# Nanobody mutations against a bacterial transcriptional activator domain

The target was a bacterial transcriptional activator domain-containing protein from Anaerolineae.

Target sequence, possibly one domain of the protein: MAEDRYTDWVIEMRREIASDFCDLLTLLADVYAALGQYPQAIDAGETALRKDPLLESVYRRLMRYHYCQGEKGQALRVYRDCLKLFEELFGESPTLATRELHQAIAGDQPVDCLAKE

Starting nanobody, numbered sequentially rather than by an antibody scheme: QVQLVESGGGLVQPRGSLRLSCAASGFTLDGYLISWYRQAPGKEREMVSTILISKGITNYSDSVKGRFTISRDNAKNTVYLHMNSLKPEDTAVYYCNAGFLSEDPWGQGTQVTVSS

Predicted complex (target, then binder):
């Protein structure tokens, strides 16, 4: 009983630490982007996705970072990765926010490079 | 060089079993969506099974649910497709693909033939 509760507590603490780590990486990405350091912002976002590939708002960040540094093709690839992941795992499309960002990028429209996600 | 190599195909009797392997070199499978596809002659390539390794989430096409199981061996950097209760309509070339590399590393595939 006590050992079982201790084990449950450790498992939950590990999940909270992993979530906090992804939140920290996401904040770091936002800071790098505000400083105009897009390669570092991209690295932080990609690291967050390796820990939790379901963080759709991080896909949107990466789309913005690539596009805002002039890499439209890479921004569209990020969307394709997001689309494939959600379609194959869940049979679902990305959210409206992600689809709208994709449409703006695909149509060569300006995007807010520092938009909150 | 990033590469995925499929193996384990062969000729098998109906209701038989096979295990396919998808071995990654040049990268680790962690953080990737790994999918098995198959393509029969004259047909489009179709998804068979997928695994998101970091979350342990799997999915299967309706045609293979209950008969096929996807799994991973972390030590060997390999994903397996365990195929049971095989039918002649499962005859195809089977390919594996890593999610974020969807346009790049298609291997030669491995042929599975289920005799009639």
């Amino acid at each position: 009983m006590a050992e079982d509760r201790y084990t449950d507590w450790v498992i939950e603490m590990r999940r909270e630490i992993a979530s906090d780590f992804c939140d920290l990486l996401t904040l770091l990405a936002d800071v790098y982007a505000a400083l105009g350091q897009y390669p570092q912002a991209i690295d932080a976002g990609e690291t967050a996705l390796r820990k939790d590939p379901l963080l759709e708002s991080v896909y949107r960040r990466l789309m913005r970072y690539h596009y805002c540094q002039g890499e439209k093709g890479q921004a569209l690839r990020v969307y394709r990765d997001c689309l494939k992941l959600f379609e194959e795992l869940f049979g679902e499309s990305p959210t409206l926010a992600t689809r709208e960002l994709h449409q703006a990028i695909a149509g060569d429209q300006p995007v807010d490079c520092l938009a909150k996600e | 060089q990033v590469q995925l190599v499929e193996s384990g195909g062969g000729l098998v009797q109906p209701r038989g079993s096979l295990r396919l392997s998808c071995a990654a070199s040049g990268f680790t499978l962690d953080g990737y969506l790994i999918s098995w596809y198959r393509q029969a002659p004259g047909k489009e390539r179709e998804m068979v099974s997928t695994i998101l390794i970091s979350k342990g989430i799997t999915n299967y096409s309706d045609s293979v649910k209950g008969r096929f199981t996807i799994s991973r061996d972390n030590a060997k950097n390999t994903v397996y497709l365990h195929m049971n209760s095989l039918k002649p309509e499962d005859t195809a070339v089977y390919y594996c693909n890593a999610g974020f590399l969807s346009e790049d590393p298609w291997g030669q595939g491995t042929q599975v033939t289920v005799s009639s």

All structures and effects below are a model's predictions, plausible but never checked by measurement.

## Candidate 1: S54V

S54V, in CDR2, was predicted to stabilize the complex. The binder's Ser54 had only grazed the target's Arg50 and Pro53, whereas valine rested against Pro53. A small nonpolar side chain suits a proline ring, which may explain the gain. This candidate became the current lead.

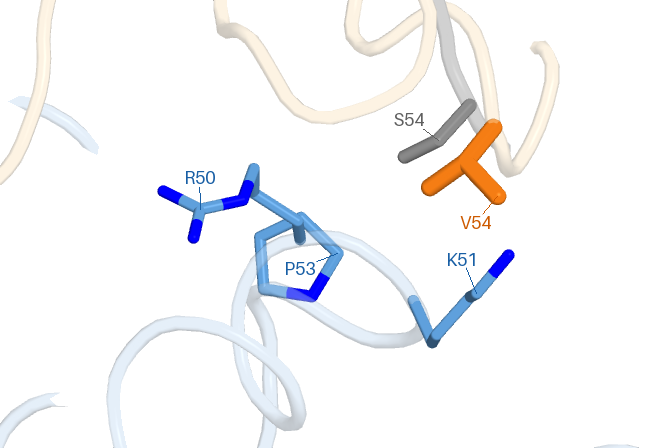
S54V beside target Arg50, Lys51 and Pro53, with the old side chain gray, the new one orange and target residues blue. The close-ups each come from a single predicted structure, whose polar contacts are dashed; the text counts only contacts that most of the models share.

## Candidate 2: L52W

With L52W, also in CDR2, predicted affinity was far lower. The binder's Leu52 had fitted against a hydrophobic patch formed by the target's Pro53, Leu54 and Leu89. The tryptophan variant could not be placed reliably on the target, perhaps because the indole was too large for that space. Leucine was kept.

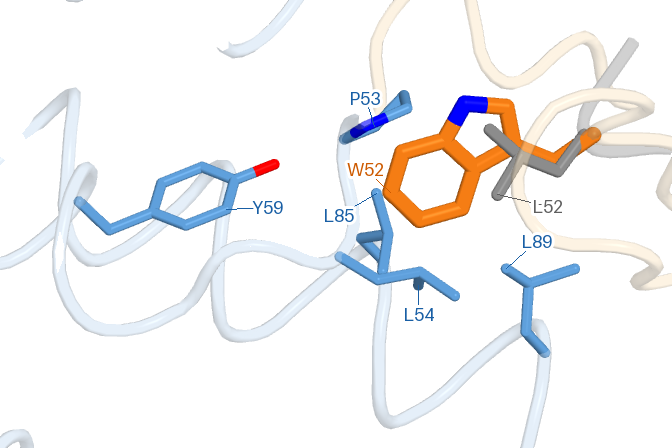
L52W laid onto the earlier design's pose, with target Pro53, Leu54, Tyr59, Leu85 and Leu89.

## Candidate 3: G99Q

G99Q made the nanobody more likely to bind, by the model. Gly99 in CDR3 had hardly reached the target's Lys84. Glutamine lay against that lysine and hydrogen-bonded both to it and to the backbone of target Asp81, apparently filling an unused space. The mutation joined Val54 in the current lead.

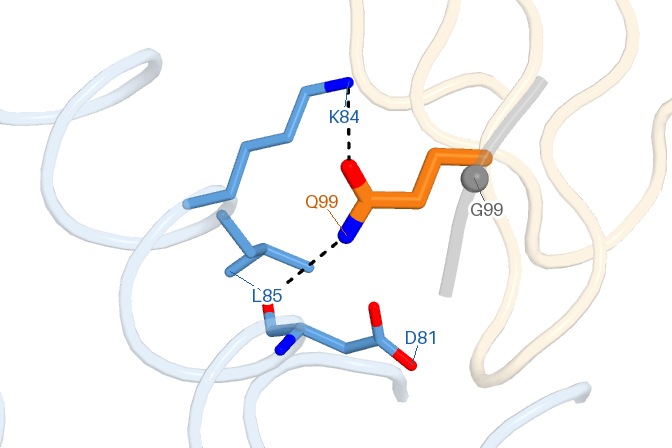
G99Q with target Asp81, Lys84 and Leu85.

## Candidate 4: V54G

V54G was predicted to destabilize the complex. Without a side chain, this CDR2 position lost its hold on the target's Pro53. The binder's Lys55 also left target Leu54, and its Asp104 lost a salt bridge to target Lys84. Both the missing surface and a more flexible loop could have contributed. Valine stayed.

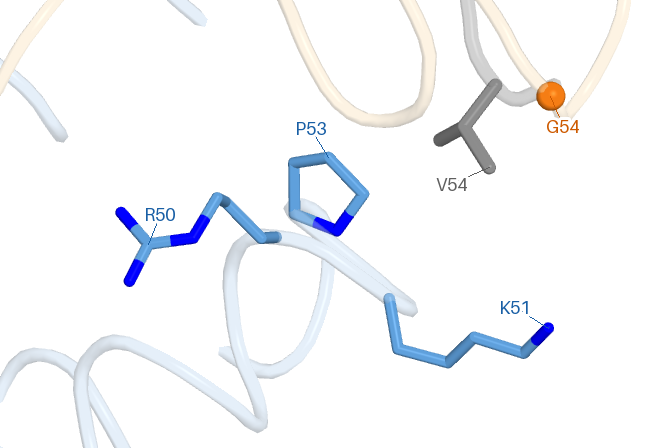
V54G with target Arg50, Lys51 and Pro53.

## Candidate 5: F100I

Predicted affinity fell with F100I, in CDR3. In the current lead, Phe100 lay against the target's Leu49 and Arg50, but isoleucine made no lasting contact. Binder Lys55 also stopped resting on target Asp52, and binder Gln99 lost its hydrogen bond to Lys84. A side chain branching so near the backbone may have lacked the reach or shape for this site, and the mutation was dropped.

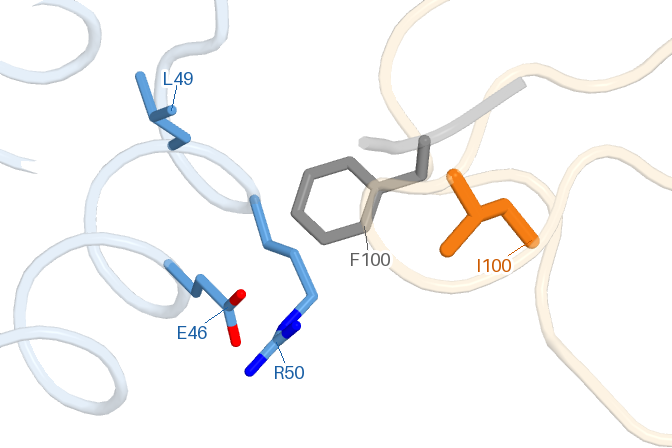
F100I with target Glu46, Leu49 and Arg50.

## Candidate 6: L33V

The model rated L33V, in CDR1, less likely to bind. Leu33 had spanned the target's Leu85, Glu88 and Leu89, while the shorter valine reached only Leu85. Binder Thr50 and Lys55 lost contact with target Glu88 and Leu54, respectively, and binder Asn97 lost its hydrogen bond to Lys84. Leucine's extra length seemed to help seat the nanobody on this helix, and it was retained.

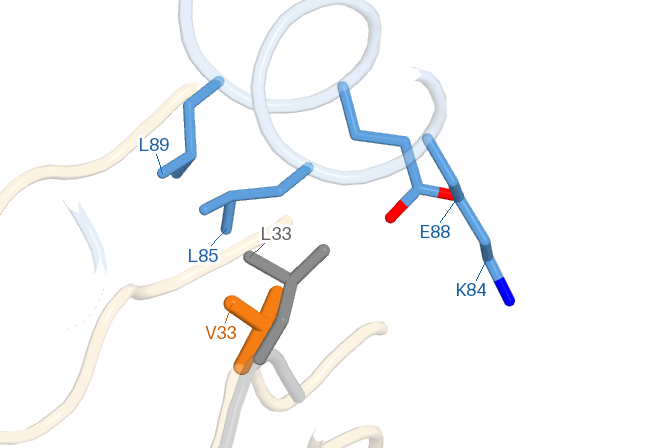
L33V with target Lys84, Leu85, Glu88 and Leu89.

## Candidate 7: V54S

V54S restored the original CDR2 residue and left predicted affinity about unchanged. Valine's contact with the target's Pro53 gave way to a light brush against Lys51 and Pro53. The advantage seen in candidate 1 was therefore not reproduced with Gln99 present, leaving valine's edge over serine uncertain. The current lead kept Val54.

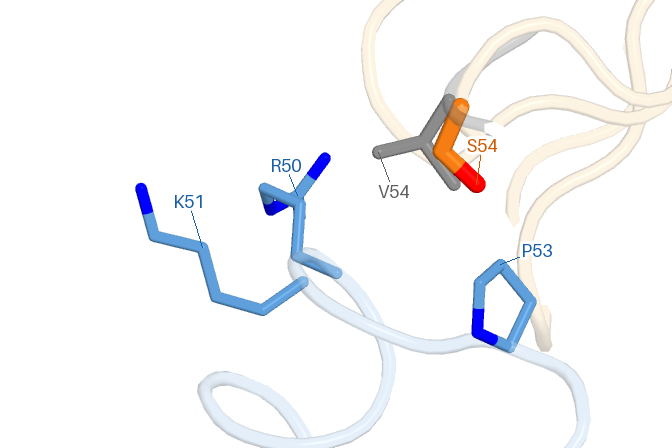
V54S with target Arg50, Lys51 and Pro53.

## Candidate 8: Q99F/S102G

The CDR3 pair Q99F/S102G was predicted to stabilize the complex. Phe99 gave up glutamine's hydrogen bonds and lay against the target's Asp81 and Lys84, while Gly102 preserved serine's backbone hydrogen bond to Asp81. Binder Thr50 lost its contact with Glu88, and binder Asn97 its bond to Lys84.

An aromatic ring can cover the nonpolar stems of charged residues, and glycine may have eased the loop's turn, but their contributions could not be separated. Both entered the current lead.

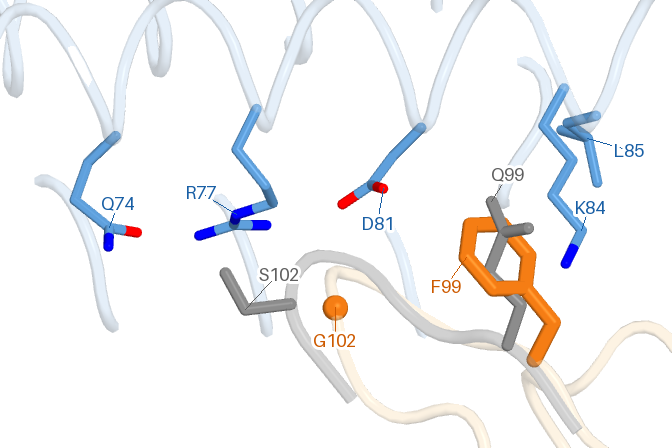
Q99F/S102G with target Gln74, Arg77, Asp81, Lys84 and Leu85.

## Candidate 9: D30Q

D30Q, in CDR1, neither stabilized nor destabilized the modelled complex appreciably. Asp30 had skimmed the target's Arg50, and glutamine skimmed Arg50 and Lys51. Despite these basic neighbours, the negative charge appeared to matter little. Asp30 remained in the current lead.

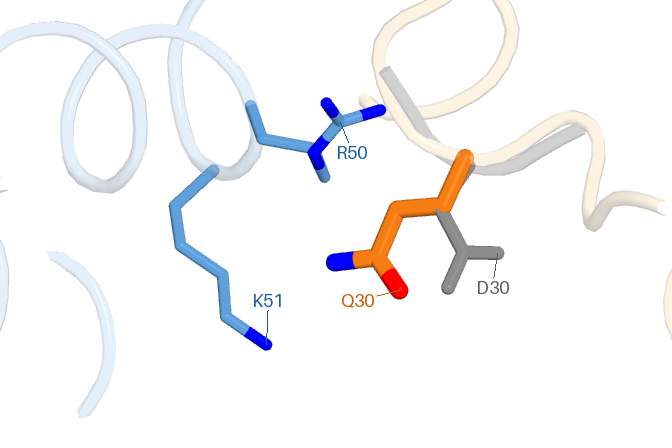
D30Q with target Arg50 and Lys51.

## Candidate 10: G31N

Predicted affinity was much the same with G31N, also in CDR1. Gly31 had made only glancing contact with the target's Arg50 and Pro53. Asparagine settled against Arg50, but binder Val54 lost a contact it had with target Lys51 in the current lead. The changes may have cancelled out, and the mutation was not adopted.

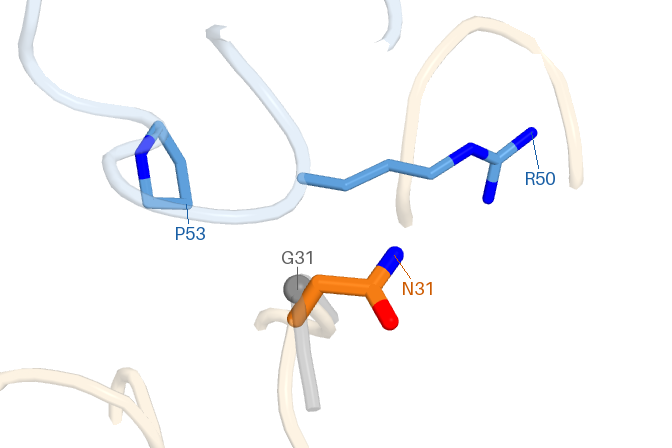
G31N with target Arg50 and Pro53.

## Candidate 11: L101T

L101T, in CDR3, lowered predicted affinity. Leu101 had rested against the target's Glu46 and Leu49 while its backbone hydrogen-bonded to Arg77. Threonine left Glu46 and Leu49, lying instead against Asp81 and hydrogen-bonding to Arg77 and Asp81. These polar contacts, which compete with water, probably did not repay the lost nonpolar cover. Leucine stayed.

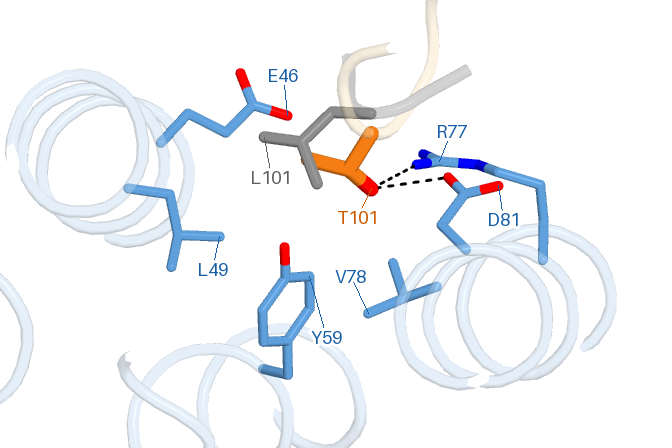
L101T with target Glu46, Leu49, Tyr59, Arg77, Val78 and Asp81.

## Candidate 12: F99L

F99L left the nanobody less likely to bind, by the model. Leucine kept this CDR3 position's contacts with the target's Asp81 and Lys84 and added Leu85, while binder Thr50 regained Glu88. However, binder Phe100 came away from Leu49, and Asp104 lost its salt bridge to Lys84. The flat ring may have supported the surrounding loop better than leucine did. Phe99 was kept.

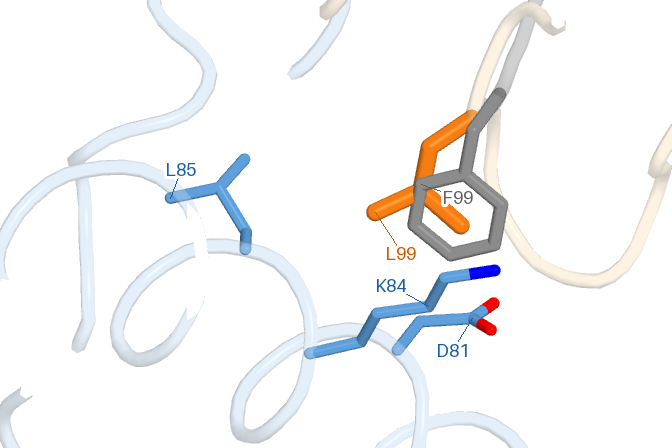
F99L with target Asp81, Lys84 and Leu85.

## Candidate 13: F100L

F100L made no clear difference to predicted affinity. Leucine held on to the target's Arg50 but not Leu49. Its CDR3 neighbour Leu101 picked up Arg50, and binder Val54 lost Lys51. Set beside candidate 5, this suggested that position 100 needed to reach Arg50 but did not need an aromatic ring. The current lead retained Phe100.

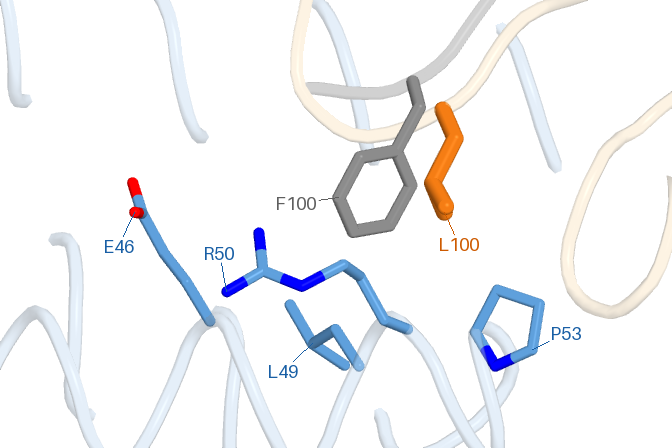
F100L with target Glu46, Leu49, Arg50 and Pro53.

## Candidate 14: L101I/D104P

Together, L101I/D104P in CDR3 were predicted to destabilize the complex severely. Ile101 lost leucine's backbone hydrogen bond to the target's Arg77 and only brushed Glu46, Leu49, Leu62 and Asp81. Pro104 made no persistent contact where aspartate had formed a salt bridge with Lys84, and binder Leu33 lost Leu85. Both new residues restrict the backbone and may have distorted the loop, though neither could be blamed alone. The pair was discarded.

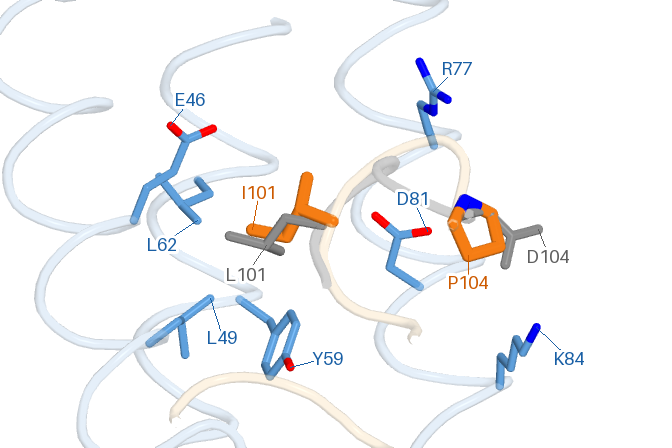
L101I/D104P with target Glu46, Leu49, Tyr59, Leu62, Arg77, Asp81 and Lys84.

## Candidate 15: G31Y/V54D

Predicted affinity was lower for G31Y/V54D. In CDR1, tyrosine lay against the target's Arg50, which glycine had only grazed, and binder Thr50 gained contact with Leu89. In CDR2, aspartate lost valine's contacts with target Lys51 and Pro53. A carboxylate is a poor partner for a proline ring, making V54D a plausible cause, but it was not tested alone. Neither mutation was carried forward.

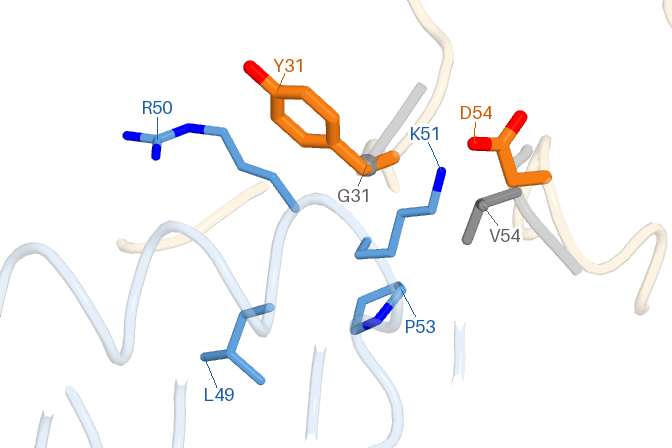
G31Y/V54D with target Leu49, Arg50, Lys51 and Pro53.

## Candidate 16: I53W

I53W, in CDR2, raised predicted affinity. Neither isoleucine nor tryptophan made sustained contact with the target, and binder Asp104 lost its salt bridge to Lys84, so the contacts did not explain the gain. An effect on the shape of the nanobody's own loops was possible but unproven. This candidate became the current lead.

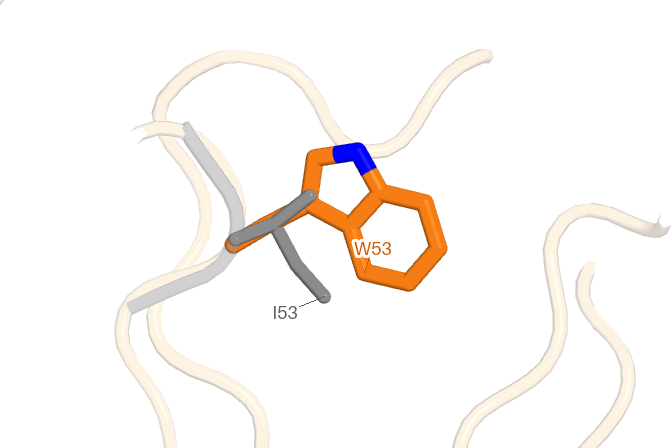
I53W, with no target residue close enough to be drawn.

## Candidate 17: F99G

By the model, F99G was far less likely to bind. Returning this CDR3 position to glycine removed its contacts with the target's Asp81 and Lys84, and binder Gly31 lost a backbone-to-backbone hydrogen bond with Arg50. Binder Leu33 and Thr50 gained contacts with Lys84 and Leu89, respectively, and Asn97 regained its bond to Lys84, but these did not compensate. As a single mutation, it supported a major role for Phe99, which was retained.

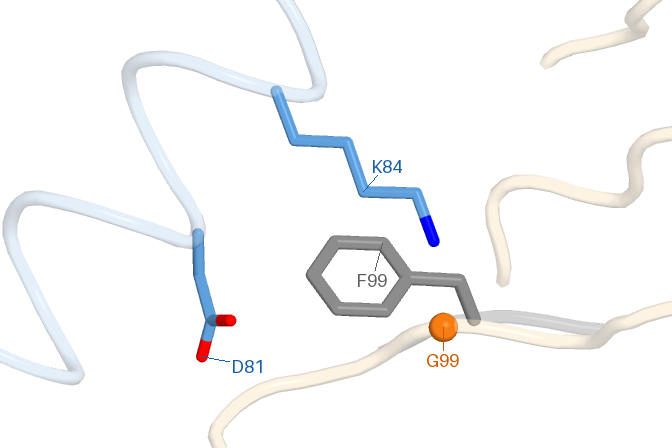
F99G with target Asp81 and Lys84.

## The final design

Candidate 16 was the best overall, carrying I53W/S54V/G99F/S102G relative to the start. Its predicted affinity was far higher than the starting nanobody's, and its interface was modelled with confidence.

Final nanobody: QVQLVESGGGLVQPRGSLRLSCAASGFTLDGYLISWYRQAPGKEREMVSTILWVKGITNYSDSVKGRFTISRDNAKNTVYLHMNSLKPEDTAVYYCNAFFLGEDPWGQGTQVTVSS

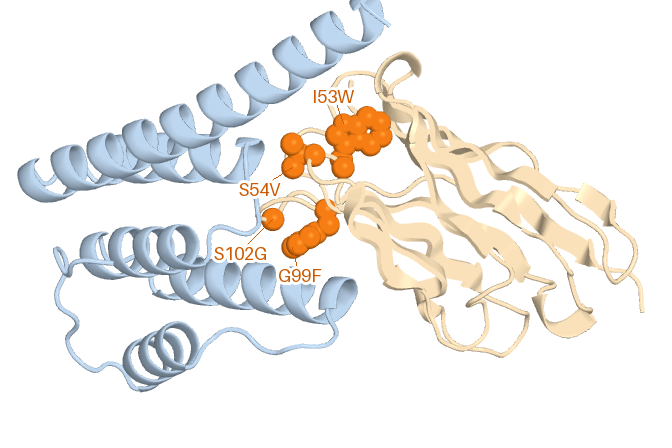
The whole final complex, with the target pale blue, the binder pale orange and side chains that differ from the start as orange spheres.

## What the predictions favored for this target

CDR3 bridged two helical stretches of the target. At binder position 99, the predictions favored a substantial side chain over target Asp81 and Lys84: phenylalanine beat leucine and glycine, and glutamine also beat glycine. Position 100 accepted phenylalanine or leucine against Arg50, but isoleucine fared worse. Position 101 favored leucine, covering Glu46 and Leu49 with its backbone bonded to Arg77. Position 102 bonded to Asp81 through its backbone as either serine or glycine.

Around the target's Pro53, Leu54, Leu85 and Leu89, the predictions favored medium-sized nonpolar residues, with leucine at binder positions 33 and 52. Position 54 suited valine, with serine a close alternative. Tryptophan was favored at binder position 53 for reasons that remained unclear.

Polar contacts completed the modelled interface. Binder Tyr37 and Asn59 hydrogen-bonded to target Glu88, and Lys55 formed a salt bridge with target Asp52, although none was tested by mutation. Binder Asp30 and Gly31 bonded to Arg50 through their backbones, and Gln30 or Asn31 brought no gain.

The predictions argued against tryptophan at binder position 52, shortening Leu33, glycine at 54 or 99, beta-branched residues at 100 or 101, and the pairs L101I/D104P and G31Y/V54D. Across the site, they tended to favor well-fitted nonpolar surfaces, even against charged target residues, over extra side-chain hydrogen bonds.